Scientist: The surface this nanobody covers is a patch of largely hydrophobic strands, bordered by an acidic loop and a few arginines, on an OmpR/PhoB-type domain-containing protein from Ktedonobacterales.

The target is: MIVSYEDVAQSRPQKHSVSVIGIRWNAKRRTIVIGDRTVTLTPTEYHLLCSLQYGVPITYTDLVRTVYNCALDEKVRIMLDKHIDRIRGKIRGSGIYVYCVLTYGYLLFDELLPEEEG

The starting nanobody is: QVQLVESGGGLVQPGGSLRLSCAASGSISDRVIHGWYRQAPGKQRELVAHISSSGRTKYADSVKGRFTISRDNAKNTVYLQMNSLKPEDTAVYYCNEIALDSGSLRSDKRRLYASWGQGTQVTVSS

Here is the predicted structure of the unmutated complex.
Amino acid sequence: MIVSYEDVAQSRPQKHSVSVIGIRWNAKRRTIVIGDRTVTLTPTEYHLLCSLQYGVPITYTDLVRTVYNCALDEKVRIMLDKHIDRIRGKIRGSGIYVYCVLTYGYLLFDELLPEEEG
Amino acid sequence: QVQLVESGGGLVQPGGSLRLSCAASGSISDRVIHGWYRQAPGKQRELVAHISSSGRTKYADSVKGRFTISRDNAKNTVYLQMNSLKPEDTAVYYCNEIALDSGSLRSDKRRLYASWGQGTQVTVSS
């Protein structure tokens, strides 16, 4: 069984977590460790990144329901995008990436997908 | 765009096996990510298995040890071998592909595009 959305929302311990390779999660300190690098996150950033930890695309609707406890609308989507940008800034150069999946949601992944030539 | 067509679903008794196939219309490369998802009536779509561009696999806890995802680039096909099937595995199974959008920026703000198949029904009789 996939680790449920509800388990993540309740901040349950690591029993059902699928971590991205090389990431250590510390819920008490809201930090992640990637290789030799420690990244400190705000509560919202931690919850958002934790919601993405399974390495599969999560819809905008599911992310905002989980993290903001609300329905998706234009203002909430802008807030989500800004939080994602802040996370991107904090993890840049670490070997993990948050990708936008157009018209769908976000994906946390531990591979840099190749750029198109041209 | 890659078009994805699932096949291999059907009716099977508990304890049985099925192999699902997901044929892609274009070349499958190690630059794309493939997954199998399932959706039972009245339930949310959930991940079953995932194979990354580097070949690493991930599985839902409910299917670990029973299901195997694989990719055959020569045949442009992704497979899901399902063994020891249970009634709880009854669902429509969808494959997907996640690839870089052709207009993506050259940064960590890259945009991806997901393509989904139409689904194939798997029914495990009680």
């Amino acid at each position: 069984m996939i680790v449920s959305y509800e388990d993540v929302a309740q901040s349950r311990p690591q029993k059902h977590s699928v971590s991205v390779i090389g990431i250590r999660w510390n819920a008490k300190r809201r930090t992640i460790v990637i290789g030799d690098r420690t990244v400190t996150l705000t509560p919202t950033e931690y919850h958002l990144l934790c919601s993405l930890q399974y390495g599969v695309p999560i819809t905008y609707t599911d992310l905002v329901r989980t993290v903001y406890n609300c329905a998706l609308d234009e203002k909430v989507r802008i807030m989500l995008d800004k939080h994602i940008d802040r996370i991107r800034g904090k993890i840049r150069g670490s070997g993990i990436y948050v990708y936008c999946v157009l018209t769908y949601g976000y994906l946390l992944f531990d591979e840099l997908l190749p750029e198109e030539e041209g | 765009q890659v078009q994805l067509v699932e096949s291999g679903g059907g009716l099977v008794q508990p304890g049985g096996s099925l192999r699902l196939s997901c044929a892609a219309s274009g070349s499958i490369s190690d630059r794309v990510i493939h997954g199998w998802y399932r959706q039972a009536p009245g339930k949310q779509r959930e991940l079953v298995a995932h194979i990354s561009s580097s070949g690493r696999t991930k599985y839902a806890d409910s299917v670990k040890g029973r299901f195997t995802i694989s990719r055959d680039n020569a045949k442009n096909t992704v497979y899901l071998q399902m063994n020891s099937l249970k009634p709880e595995d009854t669902a429509v199974y969808y494959c997907n592909e996640i690839a870089l959008d052709s207009g993506s920026l050259r940064s960590d703000k890259r945009r991806l595009y997901a393509s989904w198949g139409q689904g194939t029904q798997v029914t495990v009789s009680s």

Colleague: All the structures and binding outcomes we discuss are computed, not measured.

Scientist: The first trial is Leu100Arg + Asp101Ala, in the binder's CDR3. The leucine rests against target Glu115, the aspartate against target Leu102. What happens?

Colleague: The prediction is essentially unchanged, so the starting design remains the current lead. The arginine forms a salt bridge with target Glu116, while the alanine hardly reaches target Leu102. Gain and loss may cancel.

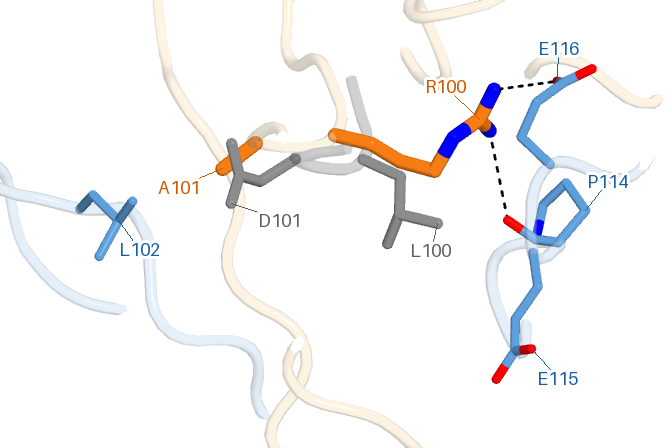
Leu100Arg + Asp101Ala near target Leu102, Glu115 and Glu116, with old side chains gray, new ones orange and target residues blue. Throughout, dashed lines are the polar contacts of just the one model drawn; some don't hold up in repeat predictions, and the text doesn't count them.

Scientist: What about His50Tyr + Ala114Leu? The CDR2 histidine lies against target Phe109, and the CDR3 alanine grazes target Val101.

Colleague: The modelled interface improves, and this becomes the current lead. The tyrosine keeps the histidine's contact and adds a hydrogen bond to target Asp110. The leucine nestles among target Pro57, Val101 and Tyr104, plausibly burying surface that alanine leaves open. Either replacement could be responsible.

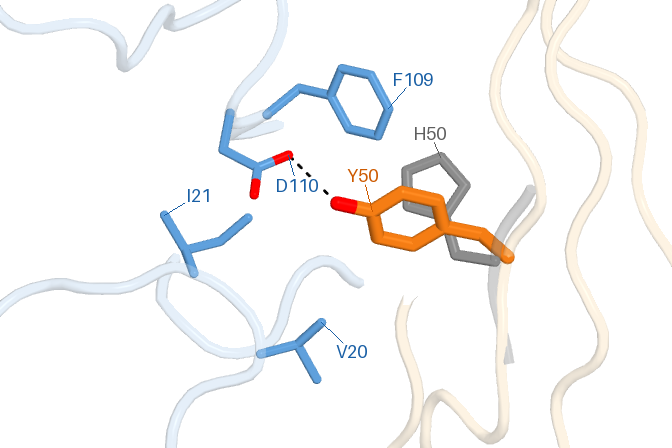
His50Tyr near target Phe109 and Asp110, with the old binder laid onto the new pose.

Scientist: Ile98Val + Arg111Gln changes CDR3, where the isoleucine brushes target Pro57 and Leu107 and the arginine leans on target Leu102.

Colleague: It comes out behind in the prediction. The valine only skims target Pro57, and the glutamine makes slight contact with target Cys100 and Leu102. The shorter side chains probably cover this hydrophobic surface less well.

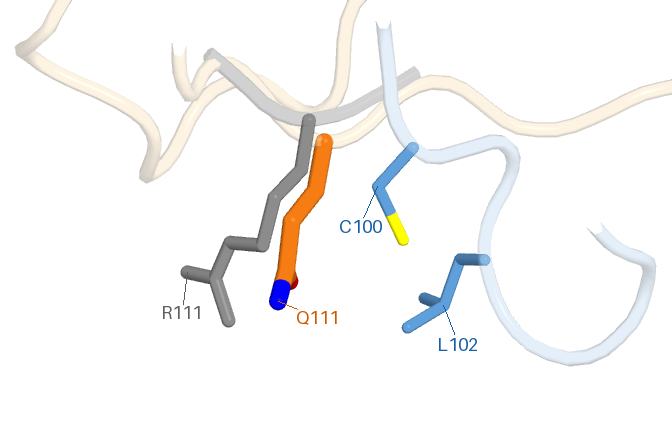
Arg111Gln beside target Cys100 and Leu102.

Scientist: And Arg31Lys + Asp108Glu? The CDR1 arginine just reaches target Glu116. The CDR3 aspartate has a salt bridge to target Arg92 and a backbone hydrogen bond to target Arg88.

Colleague: The predicted effect is neutral, so neither is kept. The lysine grazes target Glu117. The glutamate loses the hydrogen bond but retains the salt bridge, so preserving the charges may be enough.

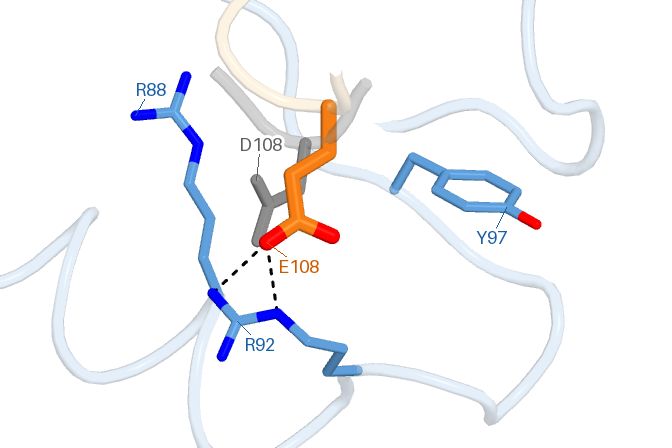
Asp108Glu with target Arg88, Arg92 and Tyr97.

Scientist: Next is Ser52Asn + Asn96Trp. The CDR2 serine hydrogen-bonds to target Glu111, and the framework asparagine lightly touches target Pro57.

Colleague: This variant is predicted to bind more weakly. Neither new residue holds a steady target contact, and the pose shifts. The bulky tryptophan may be hard to accommodate, though the lost hydrogen bond could also matter.

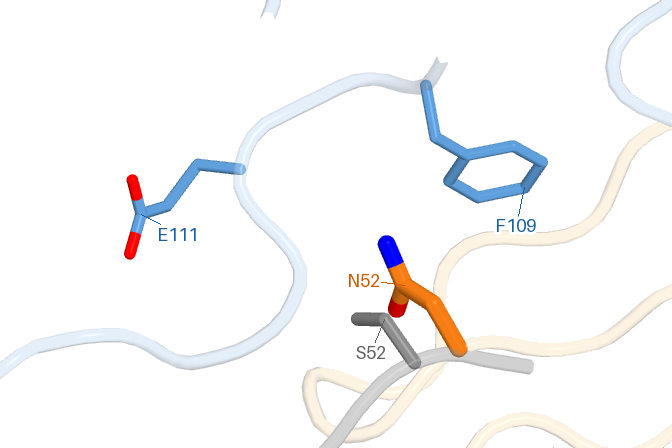
Ser52Asn near target Phe109 and Glu111.

Scientist: What does Leu112Phe do alone? This CDR3 leucine sits against target Tyr99, Val101 and Leu113, and its backbone hydrogen-bonds to those of target Cys100 and Leu102.

Colleague: It comes out level in the prediction, and the current lead stays. Phenylalanine loses target Val101 but keeps the other contacts, including the backbone pairing. The site seems to tolerate a larger hydrophobic group without rewarding it.

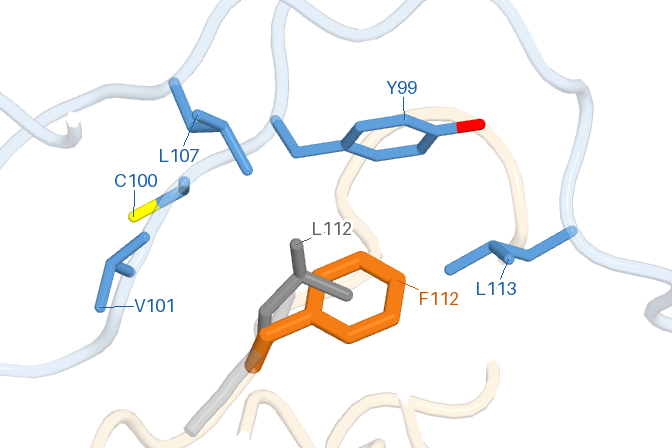
Leu112Phe among target Tyr99, Val101 and Leu113.

Scientist: Asp108Tyr + Leu112Met replaces that same leucine, along with the aspartate paired with target Arg92.

Colleague: The modelled interface deteriorates. Methionine keeps the leucine's contacts and adds target Leu107. Tyrosine retains the backbone bond to target Arg88 but cannot form the salt bridge, and binder Tyr50 loses its hydrogen bond. The missing charge is a plausible cause, though it isn't isolated.

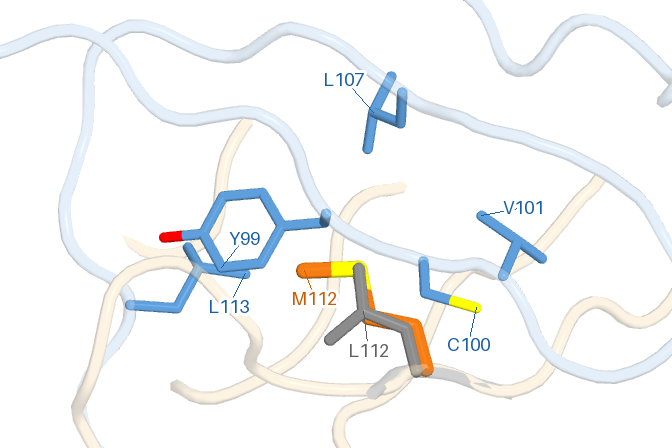
Leu112Met among target Tyr99, Val101, Leu107 and Leu113.

Scientist: How about Arg106Ile + Leu112Glu? That CDR3 arginine has no steady partner in the current lead, and the leucine is again the one against target Tyr99, Val101 and Leu113.

Colleague: The predicted effect is strongly negative. No reliable pose emerges, so there are no new contacts to describe. I suspect the cost of burying a carboxylate among hydrophobic side chains, although the isoleucine may contribute.

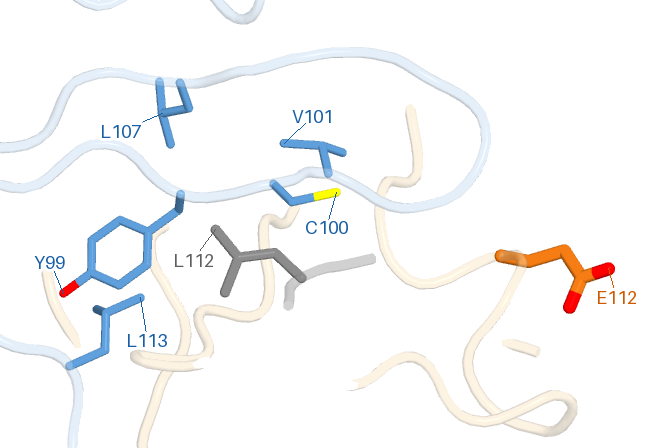
Leu112Glu laid onto the earlier design's pose, near target Tyr99, Val101 and Leu113.

Scientist: Arg31Tyr changes only the CDR1 arginine that grazes target Glu116.

Colleague: It is predicted to bind more tightly and becomes the current lead. The tyrosine lies against target Leu113 and Pro114, so a ring probably suits this nonpolar part of the acidic loop. Elsewhere, binder Lys58 gains contact with target Val20 and binder Arg106 pairs with target Glu115, while binder Ser52 loses its hydrogen bond.

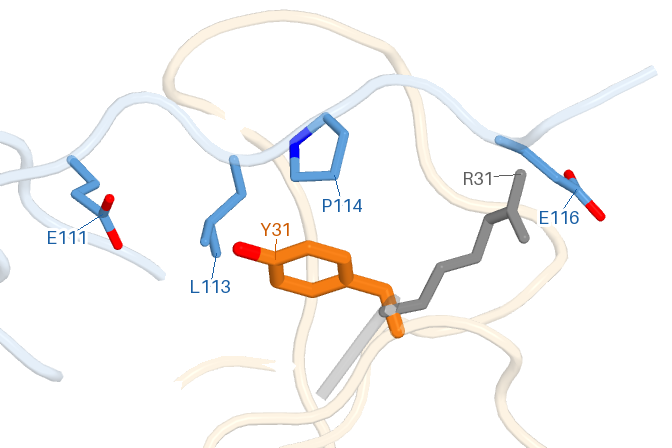
Arg31Tyr with target Leu113, Pro114 and Glu116.

Scientist: Then Ile98Lys + Arg110Tyr, in CDR3? The isoleucine brushes target Leu107. The arginine rests on target Tyr99 and hydrogen-bonds to the backbone of target Pro114.

Colleague: That pair comes out far behind in the prediction, without a trustworthy pose. Lysine may put a charge in hydrophobic surroundings, and tyrosine may fail to reproduce the arginine's interactions. Their effects can't be separated.

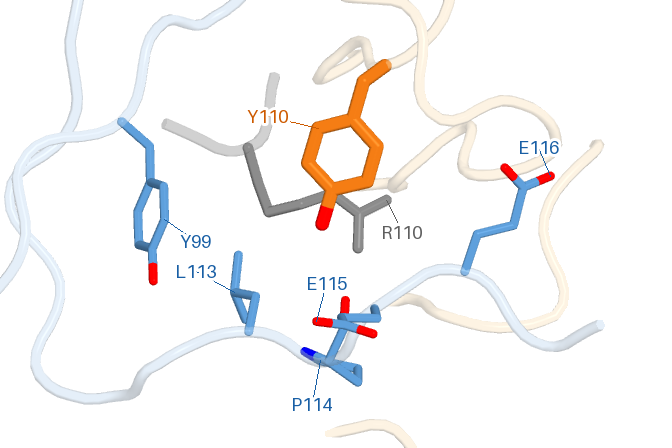
Arg110Tyr laid onto the earlier design's pose, near target Tyr99 and Pro114.

Scientist: Lys58Arg is in CDR2, where the lysine touches target Val20 and forms a salt bridge with target Asp110.

Colleague: The predicted effect is negative. Arginine keeps the salt bridge but loses target Val20, and binder Arg106 lets go of target Glu115. Side-chain shape apparently matters here as well as charge.

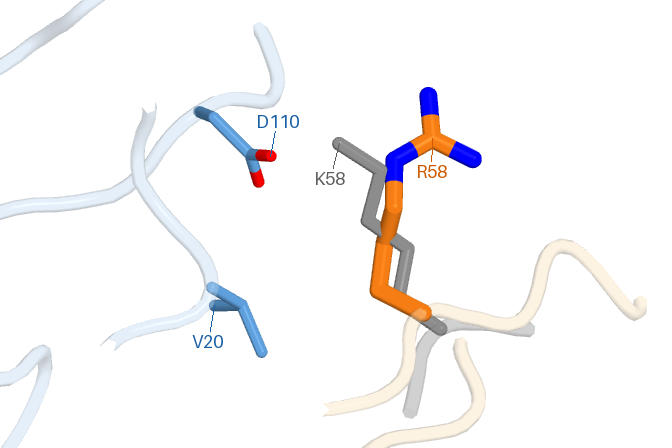
Lys58Arg beside target Val20 and Asp110.

Scientist: What of Ser52Ala + Tyr113Lys? The serine now only skims target Glu111, and the CDR3 tyrosine covers target Leu102.

Colleague: The modelled interface is about as good as before, and neither replacement is carried forward. Each new residue touches the same partner lightly. Gains elsewhere, including a hydrogen bond from binder Tyr37 to the backbone of target Gly55, may offset the reduced packing.

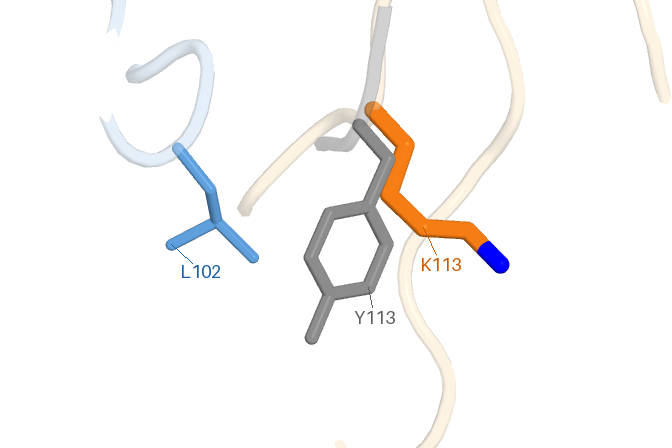
Tyr113Lys beside target Leu102.

Scientist: Arg106Phe + Arg110Ser replaces two CDR3 arginines, the first paired with target Glu115, the second contacting target Tyr99 and Pro114.

Colleague: Weaker binding is predicted. Phenylalanine trades the salt bridge for contact with target Pro114. Serine still touches target Tyr99 and bonds to the backbone of target Leu113, but binder Leu100 and Leu112 both lose that residue. Removing positive charge beside an acidic loop may hurt, as may the looser packing.

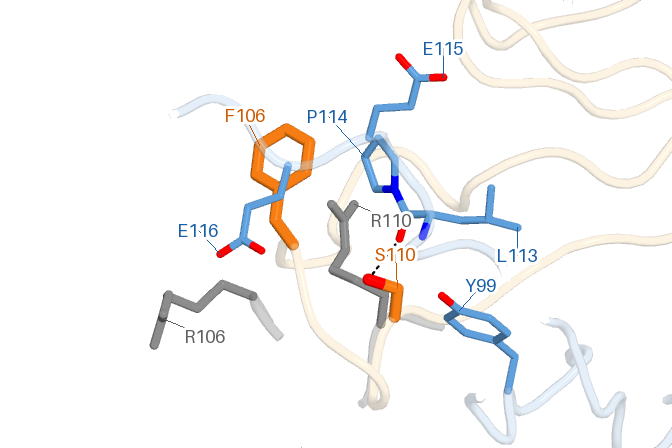
Arg106Phe + Arg110Ser with target Tyr99, Leu113, Pro114 and Glu115.

Scientist: And Ile98Leu + Leu112Val? The isoleucine scarcely reaches target Leu107, while the leucine meets target Tyr99, Val101 and Leu113.

Colleague: This comes out ahead in the prediction and becomes the current lead. Binder Leu98 settles against target Leu107. The valine gives up target Leu113 but keeps the other two contacts and the backbone pairing. Together they may fit the strands better, even though binder Arg106 loses its salt bridge.

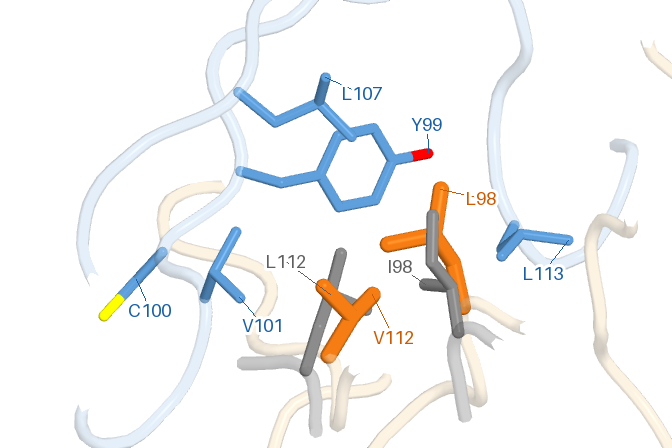
Ile98Leu + Leu112Val among target Tyr99, Val101, Leu107 and Leu113.

Scientist: Arg56Lys alters a CDR2 arginine that forms a salt bridge with target Glu111 and lies against target Glu115.

Colleague: The prediction hardly moves, and the current lead stands. Lysine has no steady target contact, so the contacts don't explain why the loss costs so little.

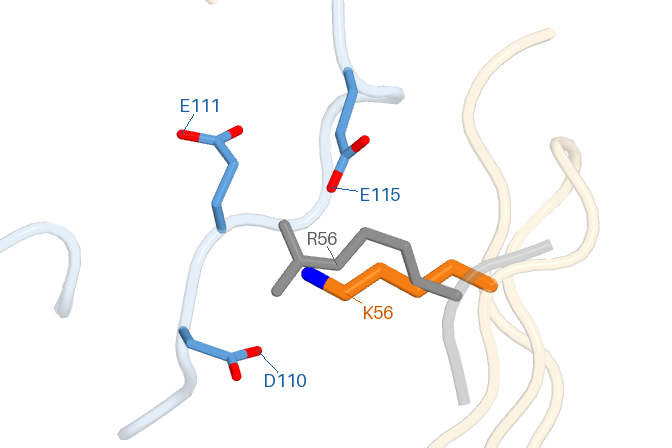
Arg56Lys near target Asp110, Glu111 and Glu115.

Scientist: Arg56Glu + Lys58Leu replaces that arginine and the lysine contacting target Val20 and Asp110.

Colleague: The modelled interface deteriorates sharply. The pose shifts, the glutamate finds no steady partner, and the leucine meets target Ile21. Both salt bridges disappear, and the acidic loop probably repels the added negative charge.

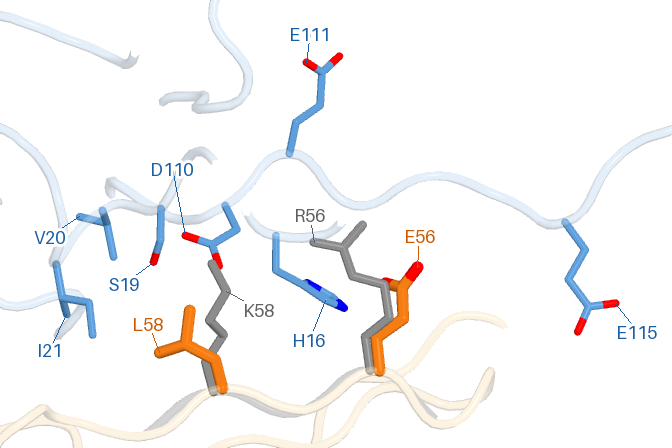
Arg56Glu + Lys58Leu near target Val20, Ile21, Asp110 and Glu111.

Scientist: Which design is best overall?

Colleague: The one carrying Arg31Tyr + His50Tyr + Ile98Leu + Leu112Val + Ala114Leu. It comes out far ahead of the start in the prediction, with a confidently modelled interface.

Its sequence is: QVQLVESGGGLVQPGGSLRLSCAASGSISDYVIHGWYRQAPGKQRELVAYISSSGRTKYADSVKGRFTISRDNAKNTVYLQMNSLKPEDTAVYYCNELALDSGSLRSDKRRVYLSWGQGTQVTVSS

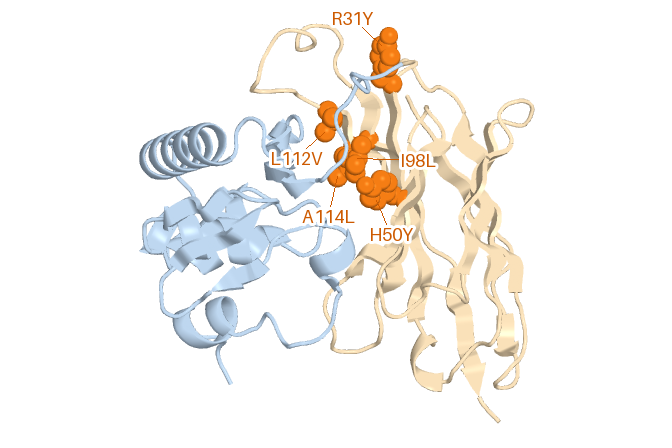
The whole final complex, with the target pale blue, the binder pale orange and side chains that differ from the start as orange spheres.

Scientist: So what does this target want from a binder?

Colleague: The predictions favor a hydrophobic center in CDR3. Binder Val112 pairs its backbone with the target's strand and touches target Tyr99 and Val101, binder Leu98 meets target Leu107, and binder Leu114 covers target Pro57, Val101 and Tyr104. They also favor binder Tyr31 against target Pro114, and binder Tyr50 against target Phe109 with a hydrogen bond to target Asp110. Of these gains, only Arg31Tyr is shown in isolation.

Around that center, they favor complementary charges: binder Lys58 for target Asp110, arginine or lysine at binder position 56, binder Arg110 beside the acidic loop, and an acid at binder position 108 for target Arg92. They disfavor arginine at binder position 58. Judging from paired replacements, they also favor avoiding charge at binder positions 98 and 112, extra bulk at 52 and 96, and loss or reversal of the positive charges facing the acidic loop.